# A helical minibinder against ribosomal protein uL23c

The surface this binder covers on large ribosomal subunit protein uL23c is mostly hydrophobic, with charged residues around its rim. It takes in a strand and loops near the N-terminus, neighbouring helices and a loop near the C-terminus. The 86-residue binder lays its second and third helices across it.

Target: MRLDQIKKLVVTEKSVRLFENQQYVFDVDPSLNKTEIRNFVEKHFKVNVTSVNTHRLPSKRTKGRTKATKRAIVTLAPGNSLSILGEQGLETQSNQ

Starting binder: SHEEKEEILRRLARLSRKFKKLRKKSKDKKIKRIIRKILRQMRKEQYILEEIEDEDDEEKLYILMFFLNFFEEFFKIIRKLIRRNQ

Structure prediction before any mutation:
């Protein structure tokens, strides 16, 4: 599996609510399945993934220059957030 | 590379300052809390990057750039939300 198969994190006005609920939306290569997406996120972001829901985005209105894209909604375990190190839970400086 | 590492650190510091200023402008407690979470996450990325001994680790640098781009876009959206709540 290649790193560039995970194309971007989707950021919209709704992303603020998803971020509060430990949910992140990725645009990924359509060839990836849920297991591959889960493994990528868990390994590279060092988090526990509770669920992955996917759907394909249609190639709308735009001519064939737009590549097909699969959208994945990844839900993390409580207290987890995306980072290189991950949310390890014990690294805290307790005072905010 | 060392140059890539330094560029990422510089961009993280700049964005952190932008988020801190944006937090002061907002009167919405939910938005302030979200910004605080983002700032905390960016600090974690800075610590990780500063401790990387293999500056040629392409995967880690790619993921860091991925986060940096995400945070920059998120900043734009939060700024819009703050303006609309005025």
């Amino acid at each position: 599996m290649r790193l560039d198969q995970i194309k971007k994190l989707v950021v919209t006005e709704k992303s603020v609510r998803l971020f509060e609920n430990q949910q992140y939306v990725f645009d990924v290569d359509p060839s990836l399945n849920k297991t591959e997406i889960r493994n990528f996120v868990e390994k590279h972001f060092k988090v526990n993934v509770t669920s992955v829901n996917t759907h394909r985005l249609p190639s709308k209105r735009t001519k064939g220059r737009t590549k097909a894209t699969k959208r994945a909604i990844v839900t993390l375990a409580p207290g987890n957030s995306l980072s290189i190190l991950g949310e390890q839970g014990l690294e805290t400086q307790s005072n905010q | 590379s060392h140059e890539e590492k330094e560029e990422i650190l510089r961009r993280l510091a700049r964005l952190s300052r932008k988020f801190k200023k944006l937090r002061k402008k907002s009167k919405d407690k939910k938005i302030k809390r979200i910004i605080r979470k983002i700032l905390r996450q960016m600090r974690k990325e800075q610590y990780i990057l500063e401790e990387i001994e293999d500056e040629d680790d392409e995967e880690k640098l790619y993921i860091l750039m991925f986060f940096l781009n995400f945070f920059e876009e998120f900043f734009k959206i939060i700024r819009k939300l703050i303006r609309r709540n005025q």

All structures and outcomes here are computed, not measured, so statements about binding are predictions. Each round modifies the baseline, meaning the best design so far.

## Round 1: position 41

The substitution is Q to M at position 41, in helix 2, where glutamine hydrogen-bonds to the backbone of target L82. Predicted binding is improved, and M41 enters the baseline. Methionine gives up the hydrogen bond and only grazes target F19 and L82. A nonpolar chain may suit those neighbours better, though such light contact hardly explains the gain.

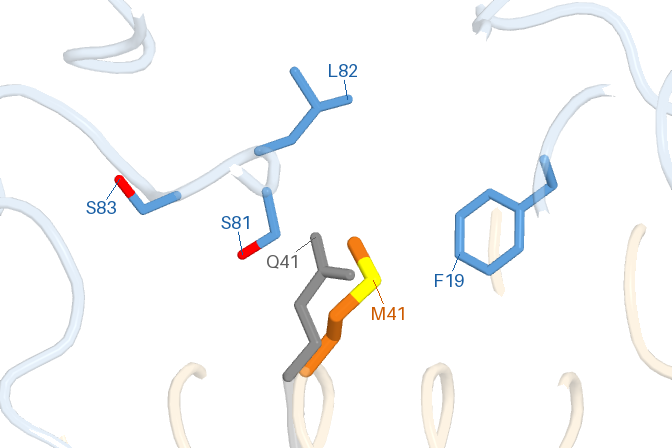
Q to M at position 41, with the old side chain gray, the new one orange, and target F19, S81, L82 and S83 blue. Dashes in these pictures mark polar contacts in a single prediction; some don't hold up in repeat predictions, and the text doesn't count them.

## Round 2: positions 30 and 66

K to R at position 30 comes with F to M at position 66. The helix 2 lysine just brushes target E20, while the helix 3 phenylalanine rests on target I6, K8, L9 and F26. The modelled interface improves, and both substitutions are kept.

R30 packs against target E20 and forms a salt bridge with it, despite the like charge of target R17 nearby. M66 holds target I6, K8 and L9. The ion pair or methionine's flexibility could be responsible, but their effects cannot be separated.

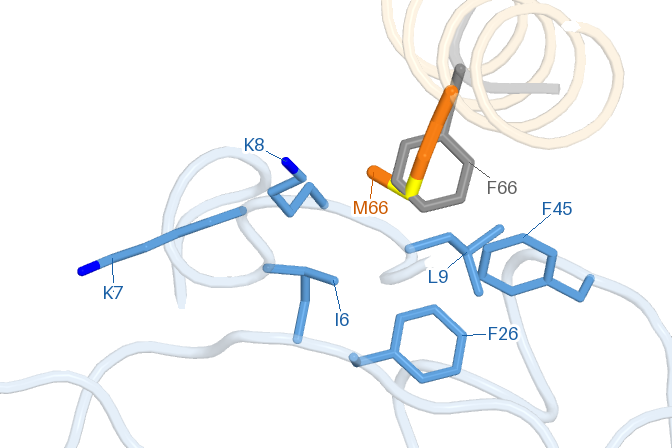
F to M at position 66, beside target I6, K8, L9, F26 and F45.

## Round 3: position 66

Next is M to Y at position 66, replacing the methionine that lies on target I6, K8 and L9. Predicted binding is sharply reduced, so methionine stays. Tyrosine hydrogen-bonds to the backbone of target K8 and L9 but leaves I6, and binder Y62 loses its own bond to the I6 backbone. Since phenylalanine was accommodated here, the added hydroxyl is a likelier problem than the ring alone.

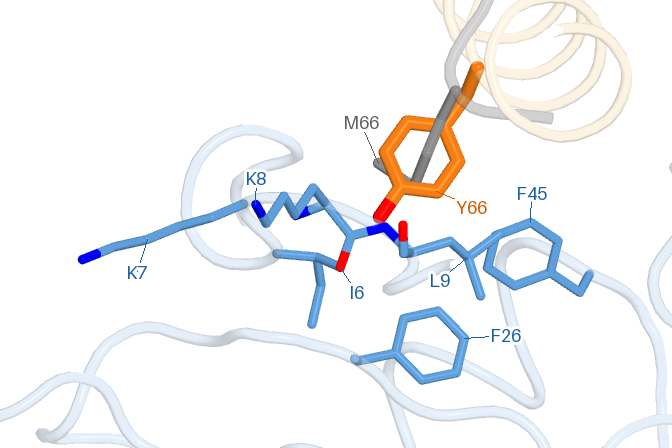
M to Y at position 66, among target I6, K8, L9 and F26.

## Round 4: positions 63 and 66

I to Y at position 63 is paired with M to Y at position 66. In helix 3, the isoleucine contacts target L3, H44 and F45, and the methionine target I6, K8 and L9. The predicted effect is strongly negative, and neither is retained.

The binder shifts, Y63 trades target H44 and F45 for I84, and binder Y62 again loses its backbone bond. Y66 is very damaging alone, so this says little about Y63.

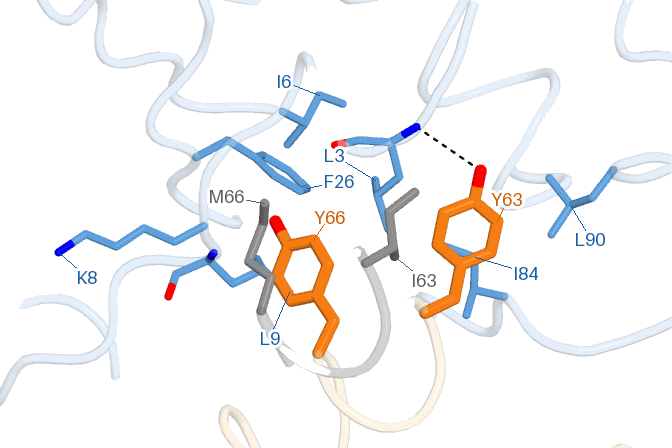
I to Y at position 63 and M to Y at position 66, with target L3, I6, K8, L9 and I84.

## Round 5: position 67

F to R at position 67 replaces a helix 3 ring that sits against target L9 and F45. Predicted binding is essentially unchanged, and the baseline stands. Arginine keeps target F45, leaves L9 and reaches L82, S83 and I84. Its long aliphatic stem probably substitutes for some of the ring's packing.

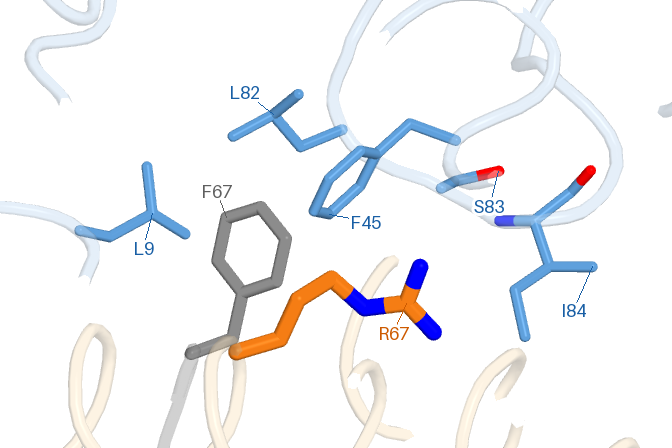
F to R at position 67, near target L9, F45, L82, S83 and I84.

## Round 6: position 70

A turn further along, F to V at position 70 changes the residue covering target L9, V11 and Y24. The modelled interface deteriorates badly, and phenylalanine remains. Valine still touches target L9 and V11 but not Y24. The binder moves, and its R30 loses the salt bridge to target E20, suggesting that the large ring helps seat the whole binder.

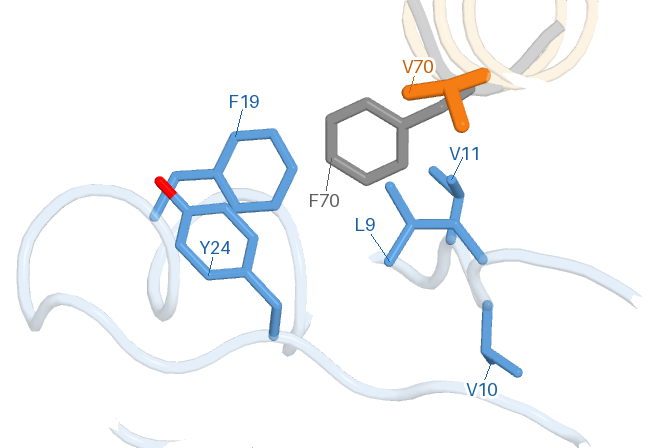
F to V at position 70, with target L9, V10, V11, F19 and Y24.

## Round 7: position 51

The substitution is E to A at position 51, a helix 2 site with no persistent target contact. The predicted effect is neutral, and it is not adopted. Alanine makes no lasting contact either. Some contacts elsewhere come and go, including that of binder M41 with target Y24, a reason not to overinterpret such small rearrangements.

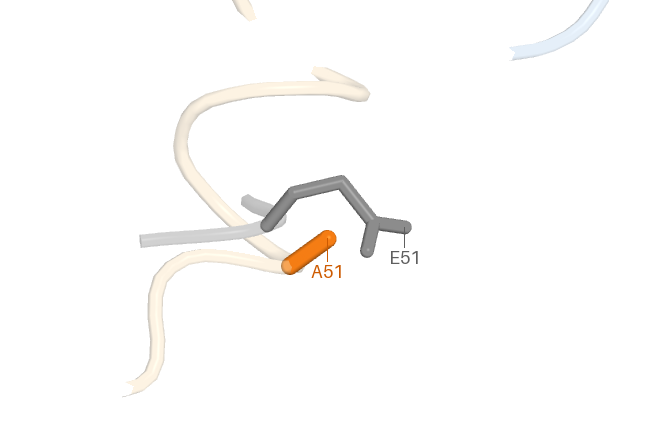
E to A at position 51, with no target residue close enough to draw.

## Round 8: position 67

With F to W at position 67, the ring against target L9 and F45 grows larger. The modelled interface is about as good as before, so the baseline keeps phenylalanine. Tryptophan retains those partners, adds target Y24 and I84, and hydrogen-bonds to the I84 backbone. The site seems to accept varied large side chains without rewarding extra contact.

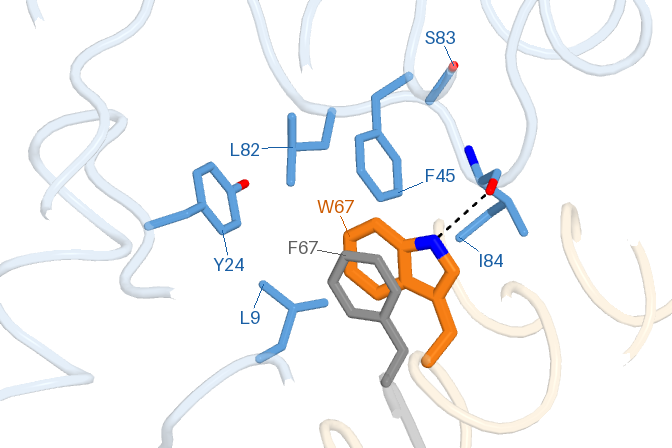
F to W at position 67, beside target L9, Y24, F45 and I84.

## Round 9: positions 66 and 73

This round combines M to F at position 66 with E to K at position 73. The methionine touches target I6, K8 and L9, and the helix 3 glutamate leans on target V11. Predicted binding is reduced, and both are dropped.

F66 contacts target F26 but not I6, while K73 stays on target V11. The result fits a preference for methionine at 66, but the charge reversal could equally be responsible.

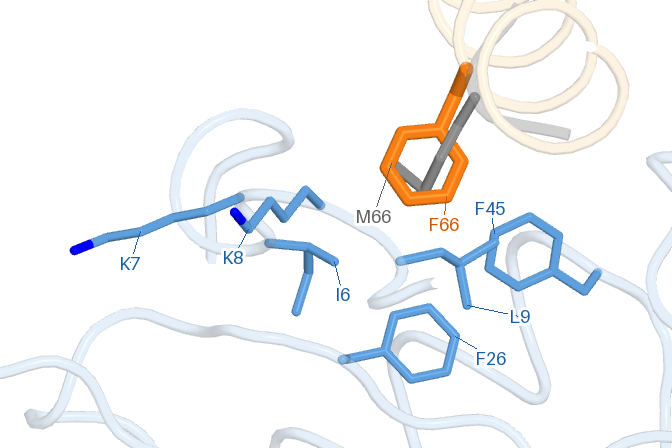
M to F at position 66, with target I6, K8, L9 and F26.

## Round 10: position 66

M to E at position 66 puts a carboxylate where methionine meets target I6, K8 and L9. The predicted effect is heavily negative, leaving the baseline as it is. Glutamate only skims target K7, K8 and L9, and binder Y62 loses its bond to target I6. Despite the nearby lysines, this site appears to need nonpolar packing, consistent with the tyrosine result.

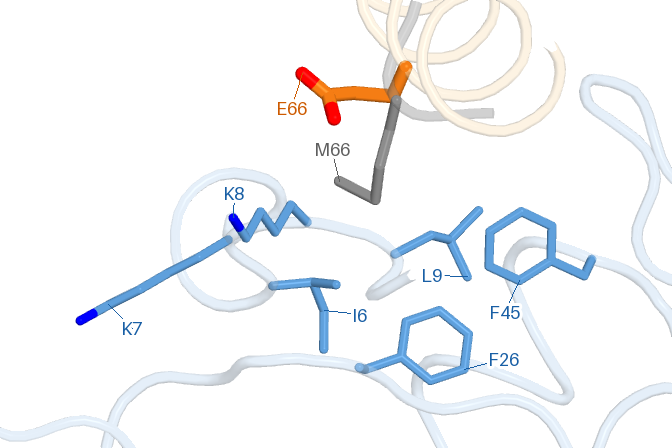
M to E at position 66, near target I6, K7, K8 and L9.

## Round 11: position 38

In helix 2, I to W at position 38 enlarges a residue resting on target F19. The modelled interface deteriorates, and isoleucine is retained. Tryptophan also contacts F19, but binder M41 loses target F19 and Y24, and binder F70 loses Y24. The bulky indole may crowd its neighbours off this aromatic patch.

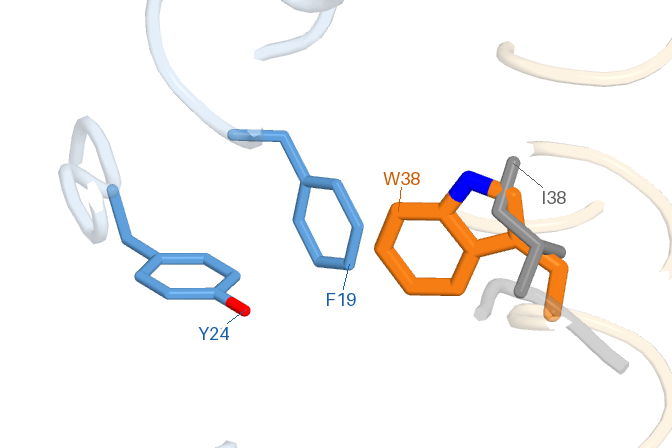
I to W at position 38, with target F19 and Y24.

## Round 12: position 74

F to Q at position 74 replaces the helix 3 ring lying across target S15, V16 and F19. Predicted binding is reduced, so the substitution is discarded. Glutamine touches only target V11. The likely cost is the loss of hydrophobic cover over that target helix.

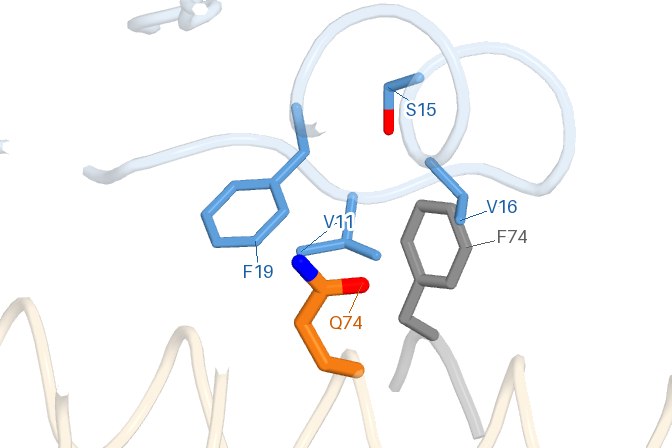
F to Q at position 74, beside target V11, S15, V16 and F19.

## Round 13: positions 73 and 74

E to R at position 73 accompanies F to N at position 74. The glutamate contacts target V11, and the phenylalanine target S15, V16 and F19. The modelled interface deteriorates severely, and neither is carried forward.

Like glutamine, N74 reaches only target V11. R73 keeps V11 but brings positive charge close to target K8. Lost packing and repulsion may both contribute, in unknown proportions.

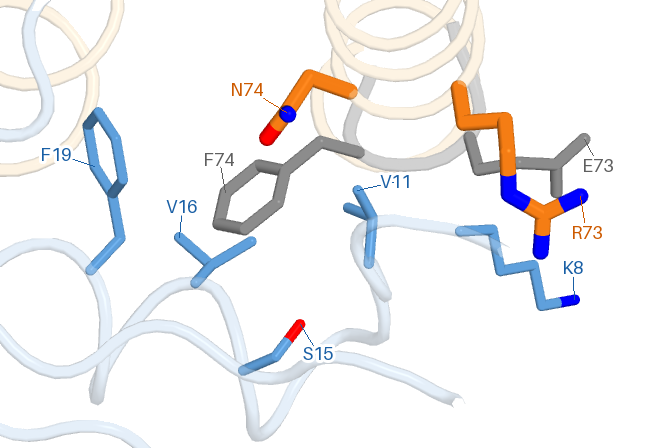
E to R at position 73 and F to N at position 74, with target K8, V11, S15, V16 and F19.

## Round 14: positions 62 and 81

The substitutions, both in helix 3, are Y to H at position 62 and L to F at position 81. The tyrosine lies on target L3 and hydrogen-bonds to the I6 backbone, while the leucine touches target V16. The predicted effect is negative, and the baseline holds.

H62 keeps target L3 without the hydrogen bond, and F81 finds no stable partner. Either loss could account for the decline.

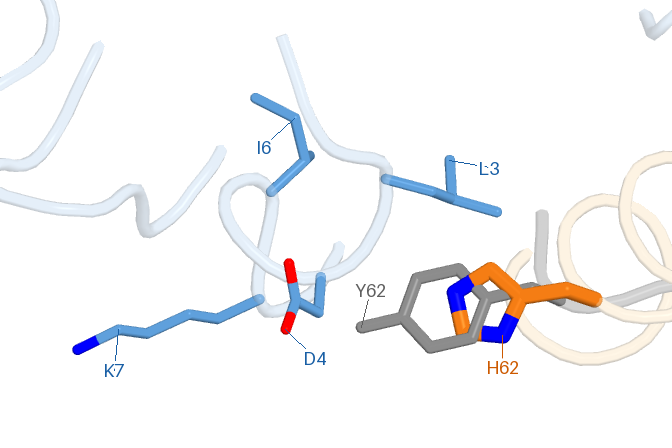
Y to H at position 62, near target L3, D4, I6 and K7.

## Round 15: position 48

I to E at position 48 alters a helix 2 residue with no consistent target contact in the baseline. Predicted binding is improved, and E48 is carried forward.

Glutamate lies against target L85 and G86, and binder E45 now packs against target I84 and hydrogen-bonds to its backbone, although binder F67 leaves target L9 and F45. A longer, polar chain may suit this loop at the rim. E48 forms no salt bridge, so charge pairing is not an evident explanation.

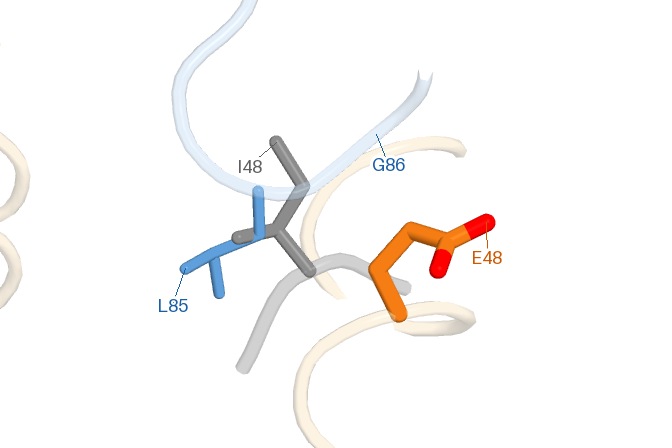
I to E at position 48 beside target L85 and G86, with the old binder overlaid on the new pose.

## Round 16: position 34

I to V at position 34 shortens a helix 2 side chain that contacts target F19 and E20. The modelled interface deteriorates, and isoleucine stays. Valine keeps both partners, while binder M41 loses target L82 and binder E48 loses target G86. Looser packing is plausible, but the local contacts do not settle it.

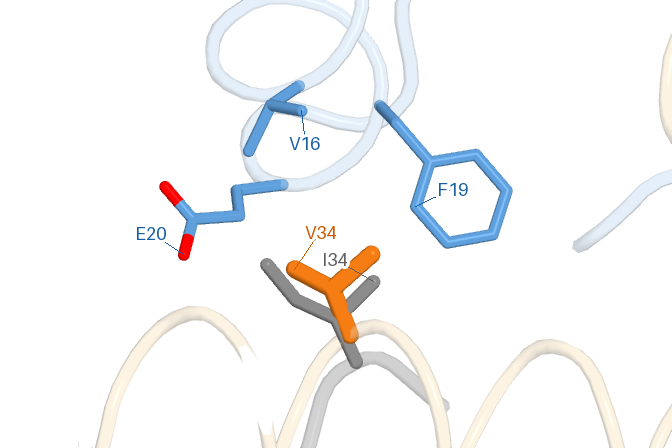
I to V at position 34, with target V16, F19 and E20.

## The resulting design

The best design comes from round 15 and carries R30, M41, E48 and M66. Its predicted binding is greatly improved over the start, and its interface is modelled with confidence.

Final binder: SHEEKEEILRRLARLSRKFKKLRKKSKDKRIKRIIRKILRMMRKEQYELEEIEDEDDEEKLYILMMFLNFFEEFFKIIRKLIRRNQ

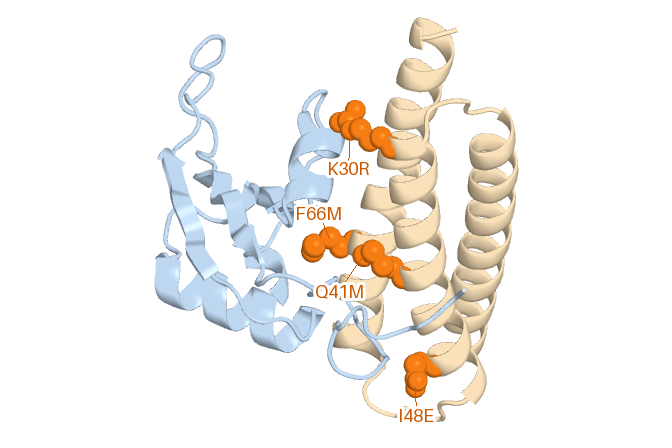
The whole final complex, with the target pale blue, the binder pale orange and the side chains that differ from the start as orange spheres.

## What this target wants from a binder

The predictions favor a hydrophobic core on helix 3: a large ring at binder position 70 over target L9, V11 and Y24, another at 74 over target S15, V16 and F19, and a nonpolar chain, here methionine, at 66. Binder I63 and the backbone bond from Y62 extend this surface, though neither is tested alone. Position 67 is more permissive, accepting F, W or R.

On helix 2, they favor medium-sized hydrophobic residues around target F19, namely I34, I38 and M41. The rim suits polar residues, with binder E45 and E48 along the target's I84 to G86 loop, and possibly R30 opposite target E20.

The predictions argue against tyrosine or glutamate at binder position 66, valine at 34 or 70, tryptophan at 38 and a polar amide at 74. Positive charge at 73 is also suspect, though it is only tried alongside other substitutions.